Reshaping a nanobody against a helix-turn-helix protein

The target is a helix-turn-helix type 11 domain-containing protein from Prevotellaceae.

Target sequence: MELRNEIHRLNSLHRLIKMCNTGSPDELAHKLHISKRHLYNVLDDLRALGAKIDYSRSDYTFYYTNSFELHLVLII

Starting nanobody, numbered sequentially: DVQLVESGGGLVQPGGSLRLSCAASGDIPSIYRMGWYRQAPGKQRELVATIGSNGNKIYADSVKGRFTISRDNAKNTVYLQMNSLRPEDTAVYYCNAIKALSVDYEYDYWGQGTLVTVSS

The two are predicted to dock like this:
Amino acid sequence: MELRNEIHRLNSLHRLIKMCNTGSPDELAHKLHISKRHLYNVLDDLRALGAKIDYSRSDYTFYYTNSFELHLVLII
Amino acid sequence: DVQLVESGGGLVQPGGSLRLSCAASGDIPSIYRMGWYRQAPGKQRELVATIGSNGNKIYADSVKGRFTISRDNAKNTVYLQMNSLRPEDTAVYYCNAIKALSVDYEYDYWGQGTLVTVSS
Repeated sequence: MELRNEIHRLNSLHRLIKMCNTGSPDELAHKLHISKRHLYNVLDDLRALGAKIDYSRSDYTFYYTNSFELHLVLII
Repeated sequence: DVQLVESGGGLVQPGGSLRLSCAASGDIPSIYRMGWYRQAPGKQRELVATIGSNGNKIYADSVKGRFTISRDNAKNTVYLQMNSLRPEDTAVYYCNAIKALSVDYEYDYWGQGTLVTVSS
């Protein structure tokens, strides 16, 4: 069940970033029910998959600077 | 389905201006975000500017202060005003729209692209 939760969290994070609707790092960690340390680890996982991610202080959102797509499918 | 039609590209001298337009048709109410990406030869497609249905705007650092994104909701059209153009702005500019398919899924729509060449 932890792998399933991590996949859901990664998909949720991806959607929020793509929609430019994450909030601040504190708000985003709260939305995802994780620590900020865990949030930055997940952000780094997205970067390892090819995402380029910046943060907008004026709009309080992370956003992609490349055309990144994430397609995670759980095959059981 | 959503269709995107770009226009306004062309050849311009450094320091010049162009205005790109992207008209959307089809399933308009499901579009949450529209924007512009660009791709120069041999480079990755990169964000230029994007605007949400809530009106928030994000610009790439390289275009801040020079480019302005705007939206006309009545016409379902997004504009990119490009001022103070530089040779490094030369690229094919693609319109993008993000549609929500469900709570967990979204889909990107892309136009065919419009070429902007900045050269003396």

Every structure here is computed, and every outcome rests on the score of a predicted interface, unconfirmed by experiment.

What happens if the starting nanobody, our first parent, takes the swaps R33H, K57R and E106P? R33 rests on target C20, K57 grazes target D59, and E106 in CDR3 has a salt bridge to target K18, a hydrogen bond to H14 and contact with M19. The variant is predicted to bind worse. H33 shifts to target M19, and P106 lies against target R15 and K18. Losing the glutamate's polar bonds may matter, but the swaps cannot be separated.

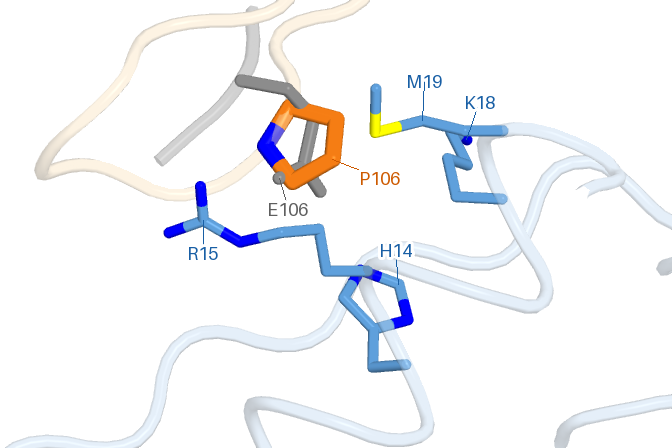
E106P beside target H14, R15, K18 and M19, with the old side chain gray, the new one orange and target residues blue. These views use one predicted model apiece and draw its polar contacts as dashes; the text follows the consensus of the predictions, so the two can differ.

What about S102Y, E106Q and D108Q, all in CDR3? S102 brushes target R15, while both acids pair with target K18. Predicted binding is greatly reduced, and no reliable pose emerges. Neutralizing both partners of that lysine is a plausible cause.

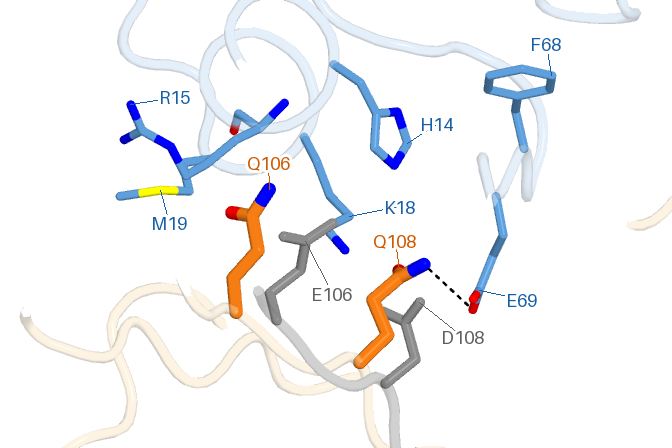
E106Q and D108Q near target H14, K18 and E69.

How does the parent respond to R33D in CDR1 and I58F in CDR2? R33 touches target C20, and I58 sits against target D59 and Y63. This variant is far inferior by the score and cannot be placed with confidence. The reversed charge or the bulkier ring could be responsible.

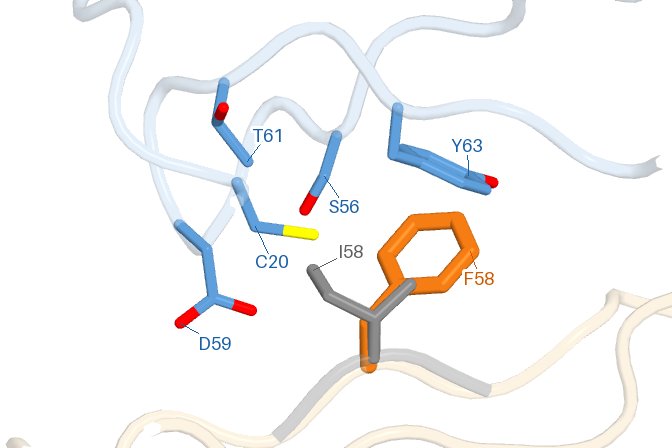
I58F laid onto the parent's pose, near target C20, D59 and Y63.

Where do V103P and E106V lead? V103 bonds to target R15 through its backbone, and E106 engages target H14, K18 and M19. The pair is predicted to boost binding and gives us a new parent. P103 keeps the backbone bond, V106 lies against target R15, K18 and M19, and binder A100 replaces I98 on that methionine. The salt bridge from 106 thus looks dispensable, perhaps because valine suits the nonpolar stretches of these long side chains.

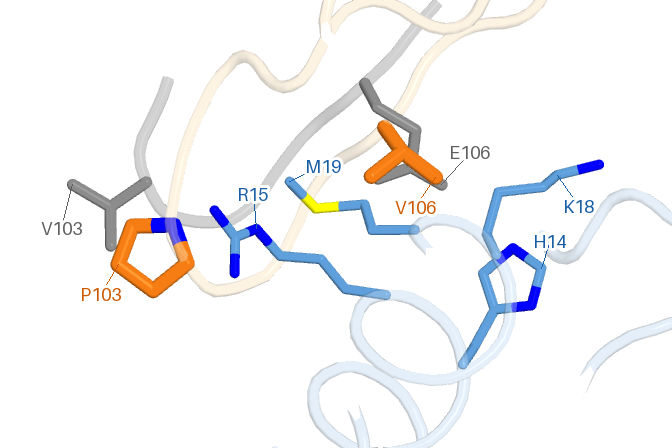
E106V and V103P with target H14, R15, K18 and M19.

What do R33I, A100D and P103W do to this parent? R33 touches target M19 and C20, A100 touches the same methionine, and P103 bonds to target R15. The variant underperforms badly in silico. I33 keeps its neighbors and D100 gains a salt bridge to target R15, but W103 loses the backbone bond. The bulky tryptophan is a suspect, though it is not tested alone.

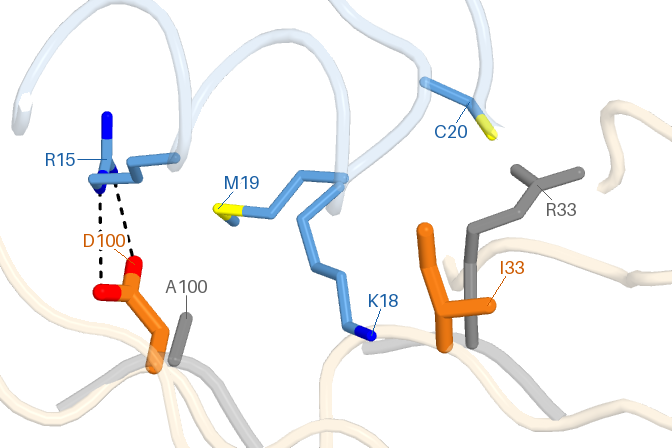
R33I and A100D with target R15, M19 and C20.

And if the swaps are Y32F, Y105K and D108R? Y32 leans on target M19, Y105 skims target R15, and D108 pairs with target K18, close to E69. Predicted binding falls sharply, leaving no dependable pose. New positive charges near the target's R15 and K18 probably invite repulsion.

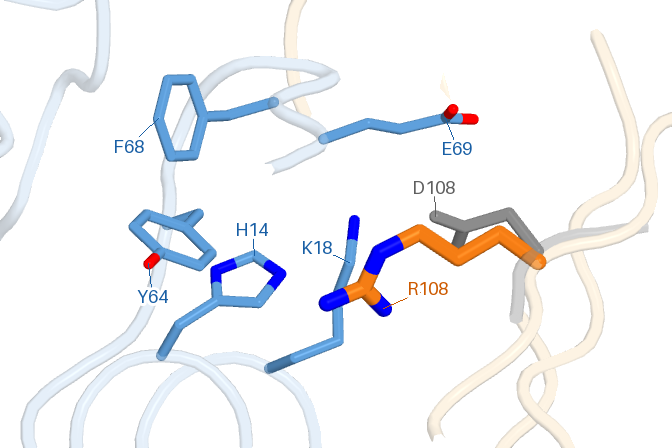
D108R laid onto the parent's pose, near target K18 and E69.

What follows from N56L, P103L and D104G? N56 lightly touches target D59, while P103 and D104 hydrogen-bond to target R15 and S12, respectively. Predicted binding is essentially unchanged, so the parent stays. Both bonds disappear, but L56 settles against target D59, and binder R33 and W110 gain bonds to target M19 and E69. Gains may offset losses.

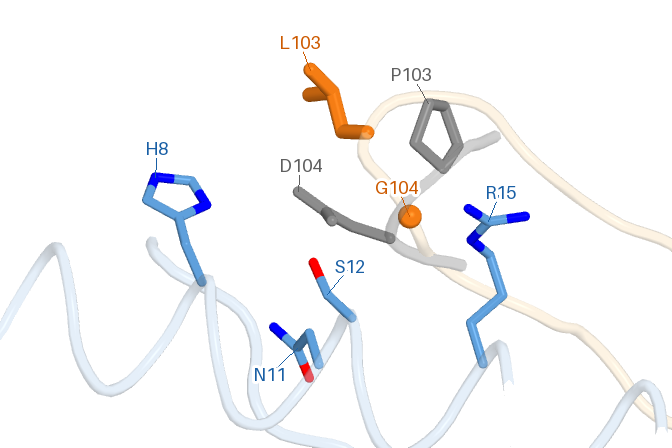
D104G and P103L near target H8, S12 and R15.

How would R33N with Y105A fare? R33 covers target M19 and C20, and Y105 only brushes target R15. The swaps are predicted to diminish binding. Like histidine earlier, N33 bonds to the backbone of target M19 but gives up C20, suggesting that contact with the cysteine is worth keeping.

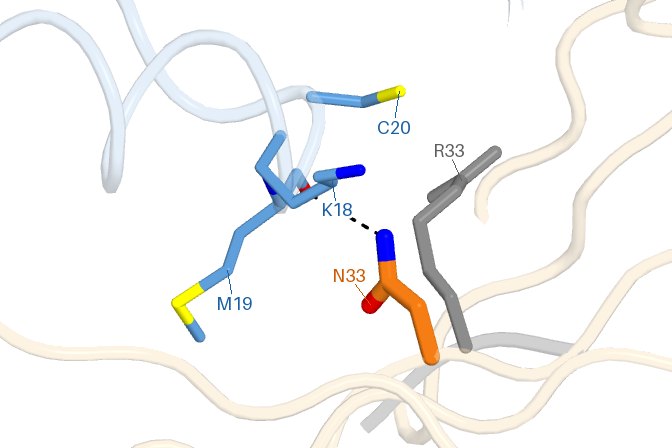
R33N beside target K18, M19 and C20.

What should we expect of N56K, I98Q and D104L? N56 grazes target D59, I98 rests on target K18, and D104 bonds to target S12. The variant is predicted to bind much worse. The new side chains make only glancing contact, and binder R33 and A100 leave target M19. Polar glutamine at 98 may loosen the nonpolar packing here.

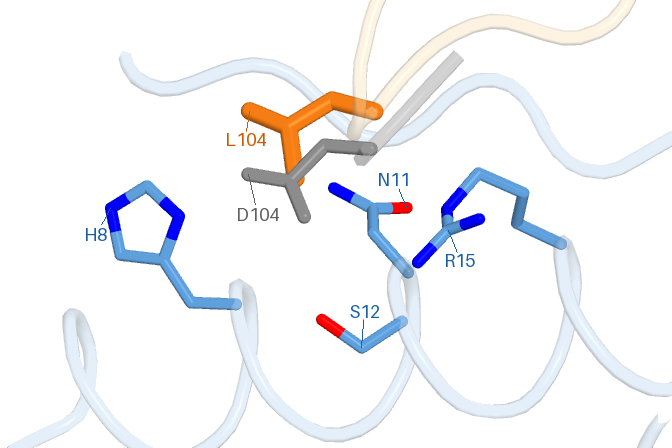
D104L near target H8, N11, S12 and R15.

What about K57R, P103Q and D108W? K57 skims target D59, P103 bonds to target R15, and D108 pairs with target K18. The result is far inferior by the score, with no trustworthy pose. Every variant that replaces D108 has ended this way, which suggests its salt bridge matters, although other swaps always accompany it.

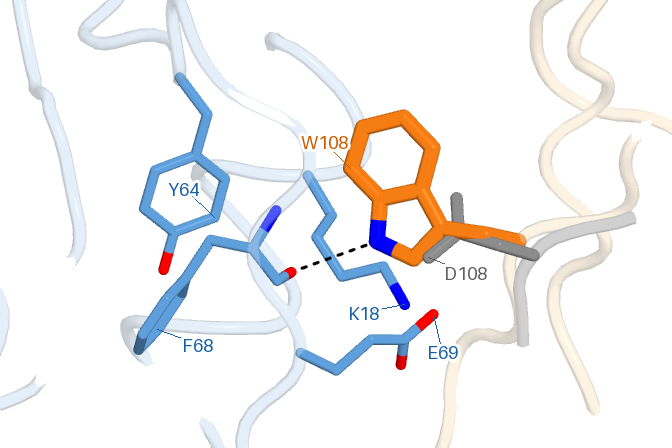
D108W among target K18, Y64, F68 and E69.

Do Y59F, A100D and S102H shift the balance? Y59 brushes target Y63, A100 touches target M19, and the backbone of S102 bonds to target R15. Predicted binding is about the same, and the parent is kept. D100 forms a salt bridge to that arginine while H102 loses its bond to it, possibly an even trade.

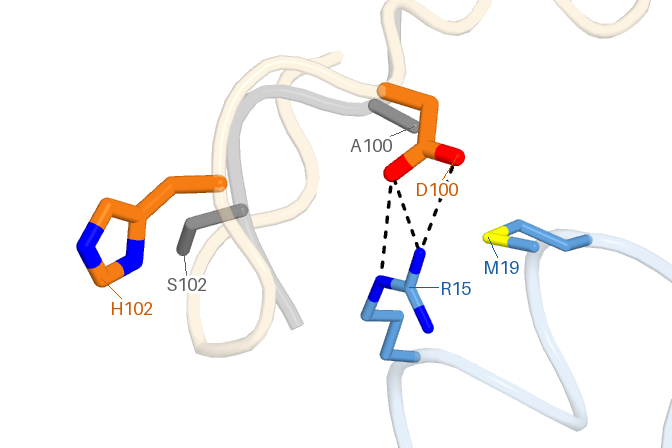
A100D and S102H with target R15 and M19.

What if A100D comes with I98V and Y107E? A100 meets target M19, I98 meets target K18, and Y107 has no lasting contact. This variant outperforms the parent in silico and replaces it. V98 stays on target K18, and D100 bridges to target R15 while keeping M19. Binder Y105 reaches target N11, and binder D108 and W110 gain contacts with target E69. The new bridge probably helps, but A100D's mixed history suggests that the accompanying swaps matter.

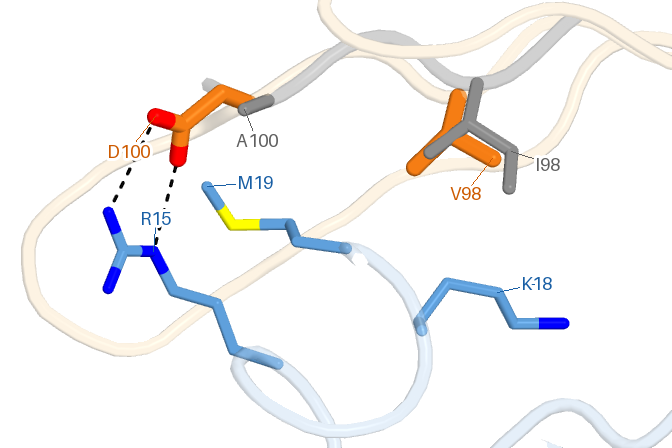
A100D and I98V with target R15, K18 and M19.

How do Y32N, R33M and D104Y play out? In this parent, Y32 touches target M19, R33 covers target M19 and C20 and bonds to the former's backbone, and D104 bonds to target H8 and S12. Predicted binding is improved, and the variant becomes the parent. N32 and M33 preserve the packing, Y104 lies against target H8, and binder V98 and Y105 reach target M19 and V73, though some packing on target K18 is lost. Flexible, uncharged methionine may suit the sulfur-containing patch, but no single swap can claim the gain.

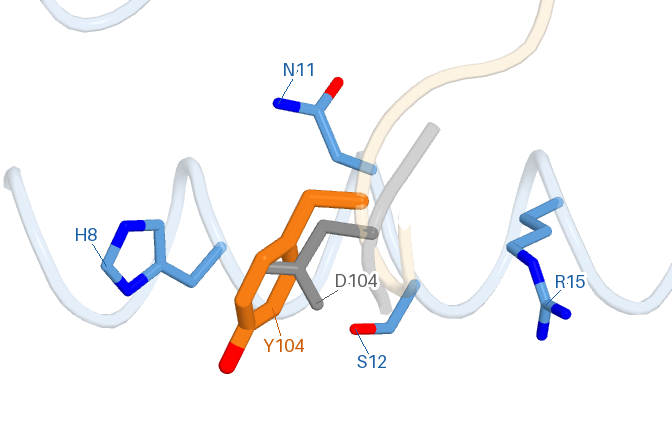
D104Y near target H8, N11, S12 and R15.

What comes of D100I and Y105P? D100 pairs with target R15 and touches M19, while Y105 rests on target V73 and bonds to the backbone of L74. The variant is predicted to bind far worse, and it sits differently, with I100 against target R15 and L16 and P105 against target H8. Losing the salt bridge and constraining the loop with proline could both contribute.

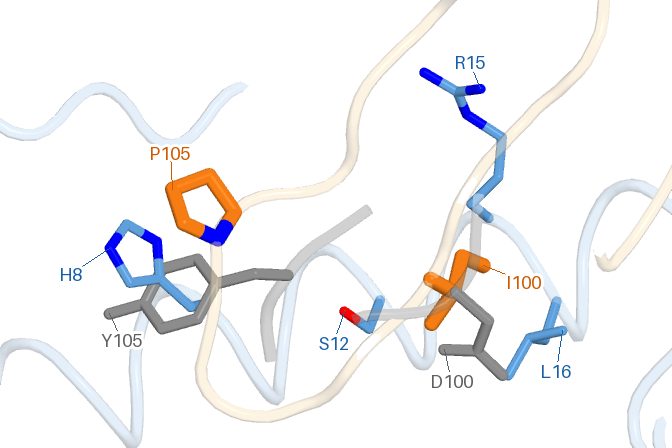
D100I and Y105P near target H8, R15 and L16, with the parent laid onto the new pose.

What do P29S and N56R bring? P29 has no consistent partner, and N56 skims target M19 and C20. Predicted binding hardly changes, so neither swap is kept. R56 bonds to the backbone of target C20 and D59, but such bonds may merely replace ones made with water.

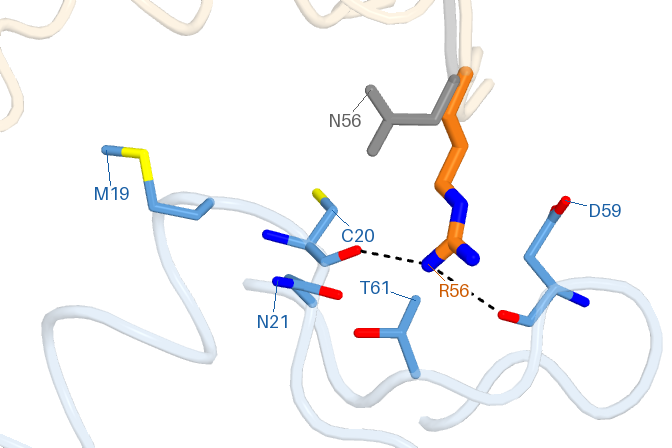
N56R near target M19, C20 and D59.

And N56R alongside N54D and Y104D? N54 makes no stable contact, N56 grazes target M19 and C20, and Y104 leans on target H8. Predicted binding is again about level, and the parent stands. R56 bonds to the backbone of target M19 and C20, D104 bonds to target H8, and binder Y105 leaves target V73. Tyrosine at 104 therefore seems optional.

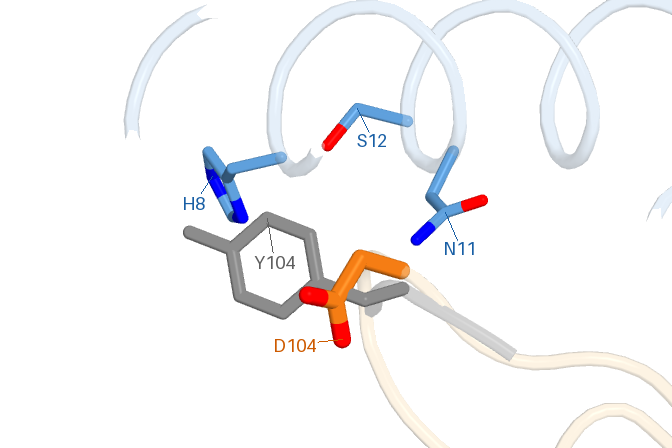
Y104D with target H8, N11 and S12.

The best design carries Y32N, R33M, I98V, A100D, V103P, D104Y, E106V and Y107E. It is predicted to bind far better than the start, with a confidently modelled interface.

Final sequence: DVQLVESGGGLVQPGGSLRLSCAASGDIPSINMMGWYRQAPGKQRELVATIGSNGNKIYADSVKGRFTISRDNAKNTVYLQMNSLRPEDTAVYYCNAVKDLSPYYVEDYWGQGTLVTVSS

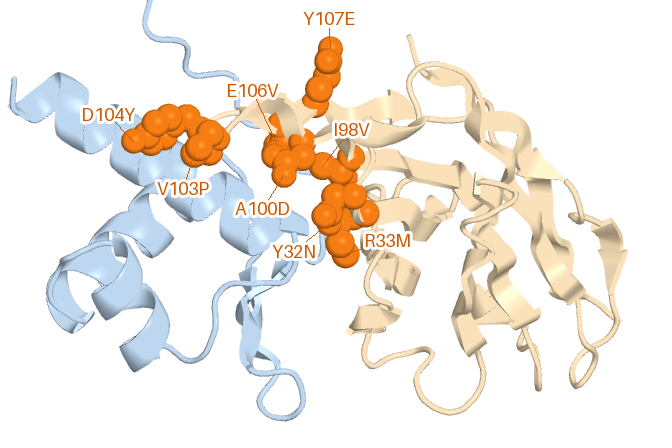
The final complex, with the target pale blue, the binder pale orange and side chains that differ from the start as orange spheres.

So what does this target want? The predictions favor aspartates at binder positions 100 and 108, facing R15 and K18 on the target's helix. Around them they favor nonpolar side chains: M33 on target M19 and C20, V98 on target K18 and M19, and V106 on target R15. They also favor retaining the backbone bond from S102 to target R15, and Y105 against target V73 and L74. Binder I58 and the untested framework residues Y37, Q44, R45, L47 and W110 extend the interface, chiefly along the target's stretch from Y63 to E69, while binder positions 56 and 104 accept several chemistries.

The predictions disfavor variants that replace D108, put glutamine at 98 or proline at 105, or let position 33 slip off target C20. Because the swaps always come in groups, each preference remains an inference.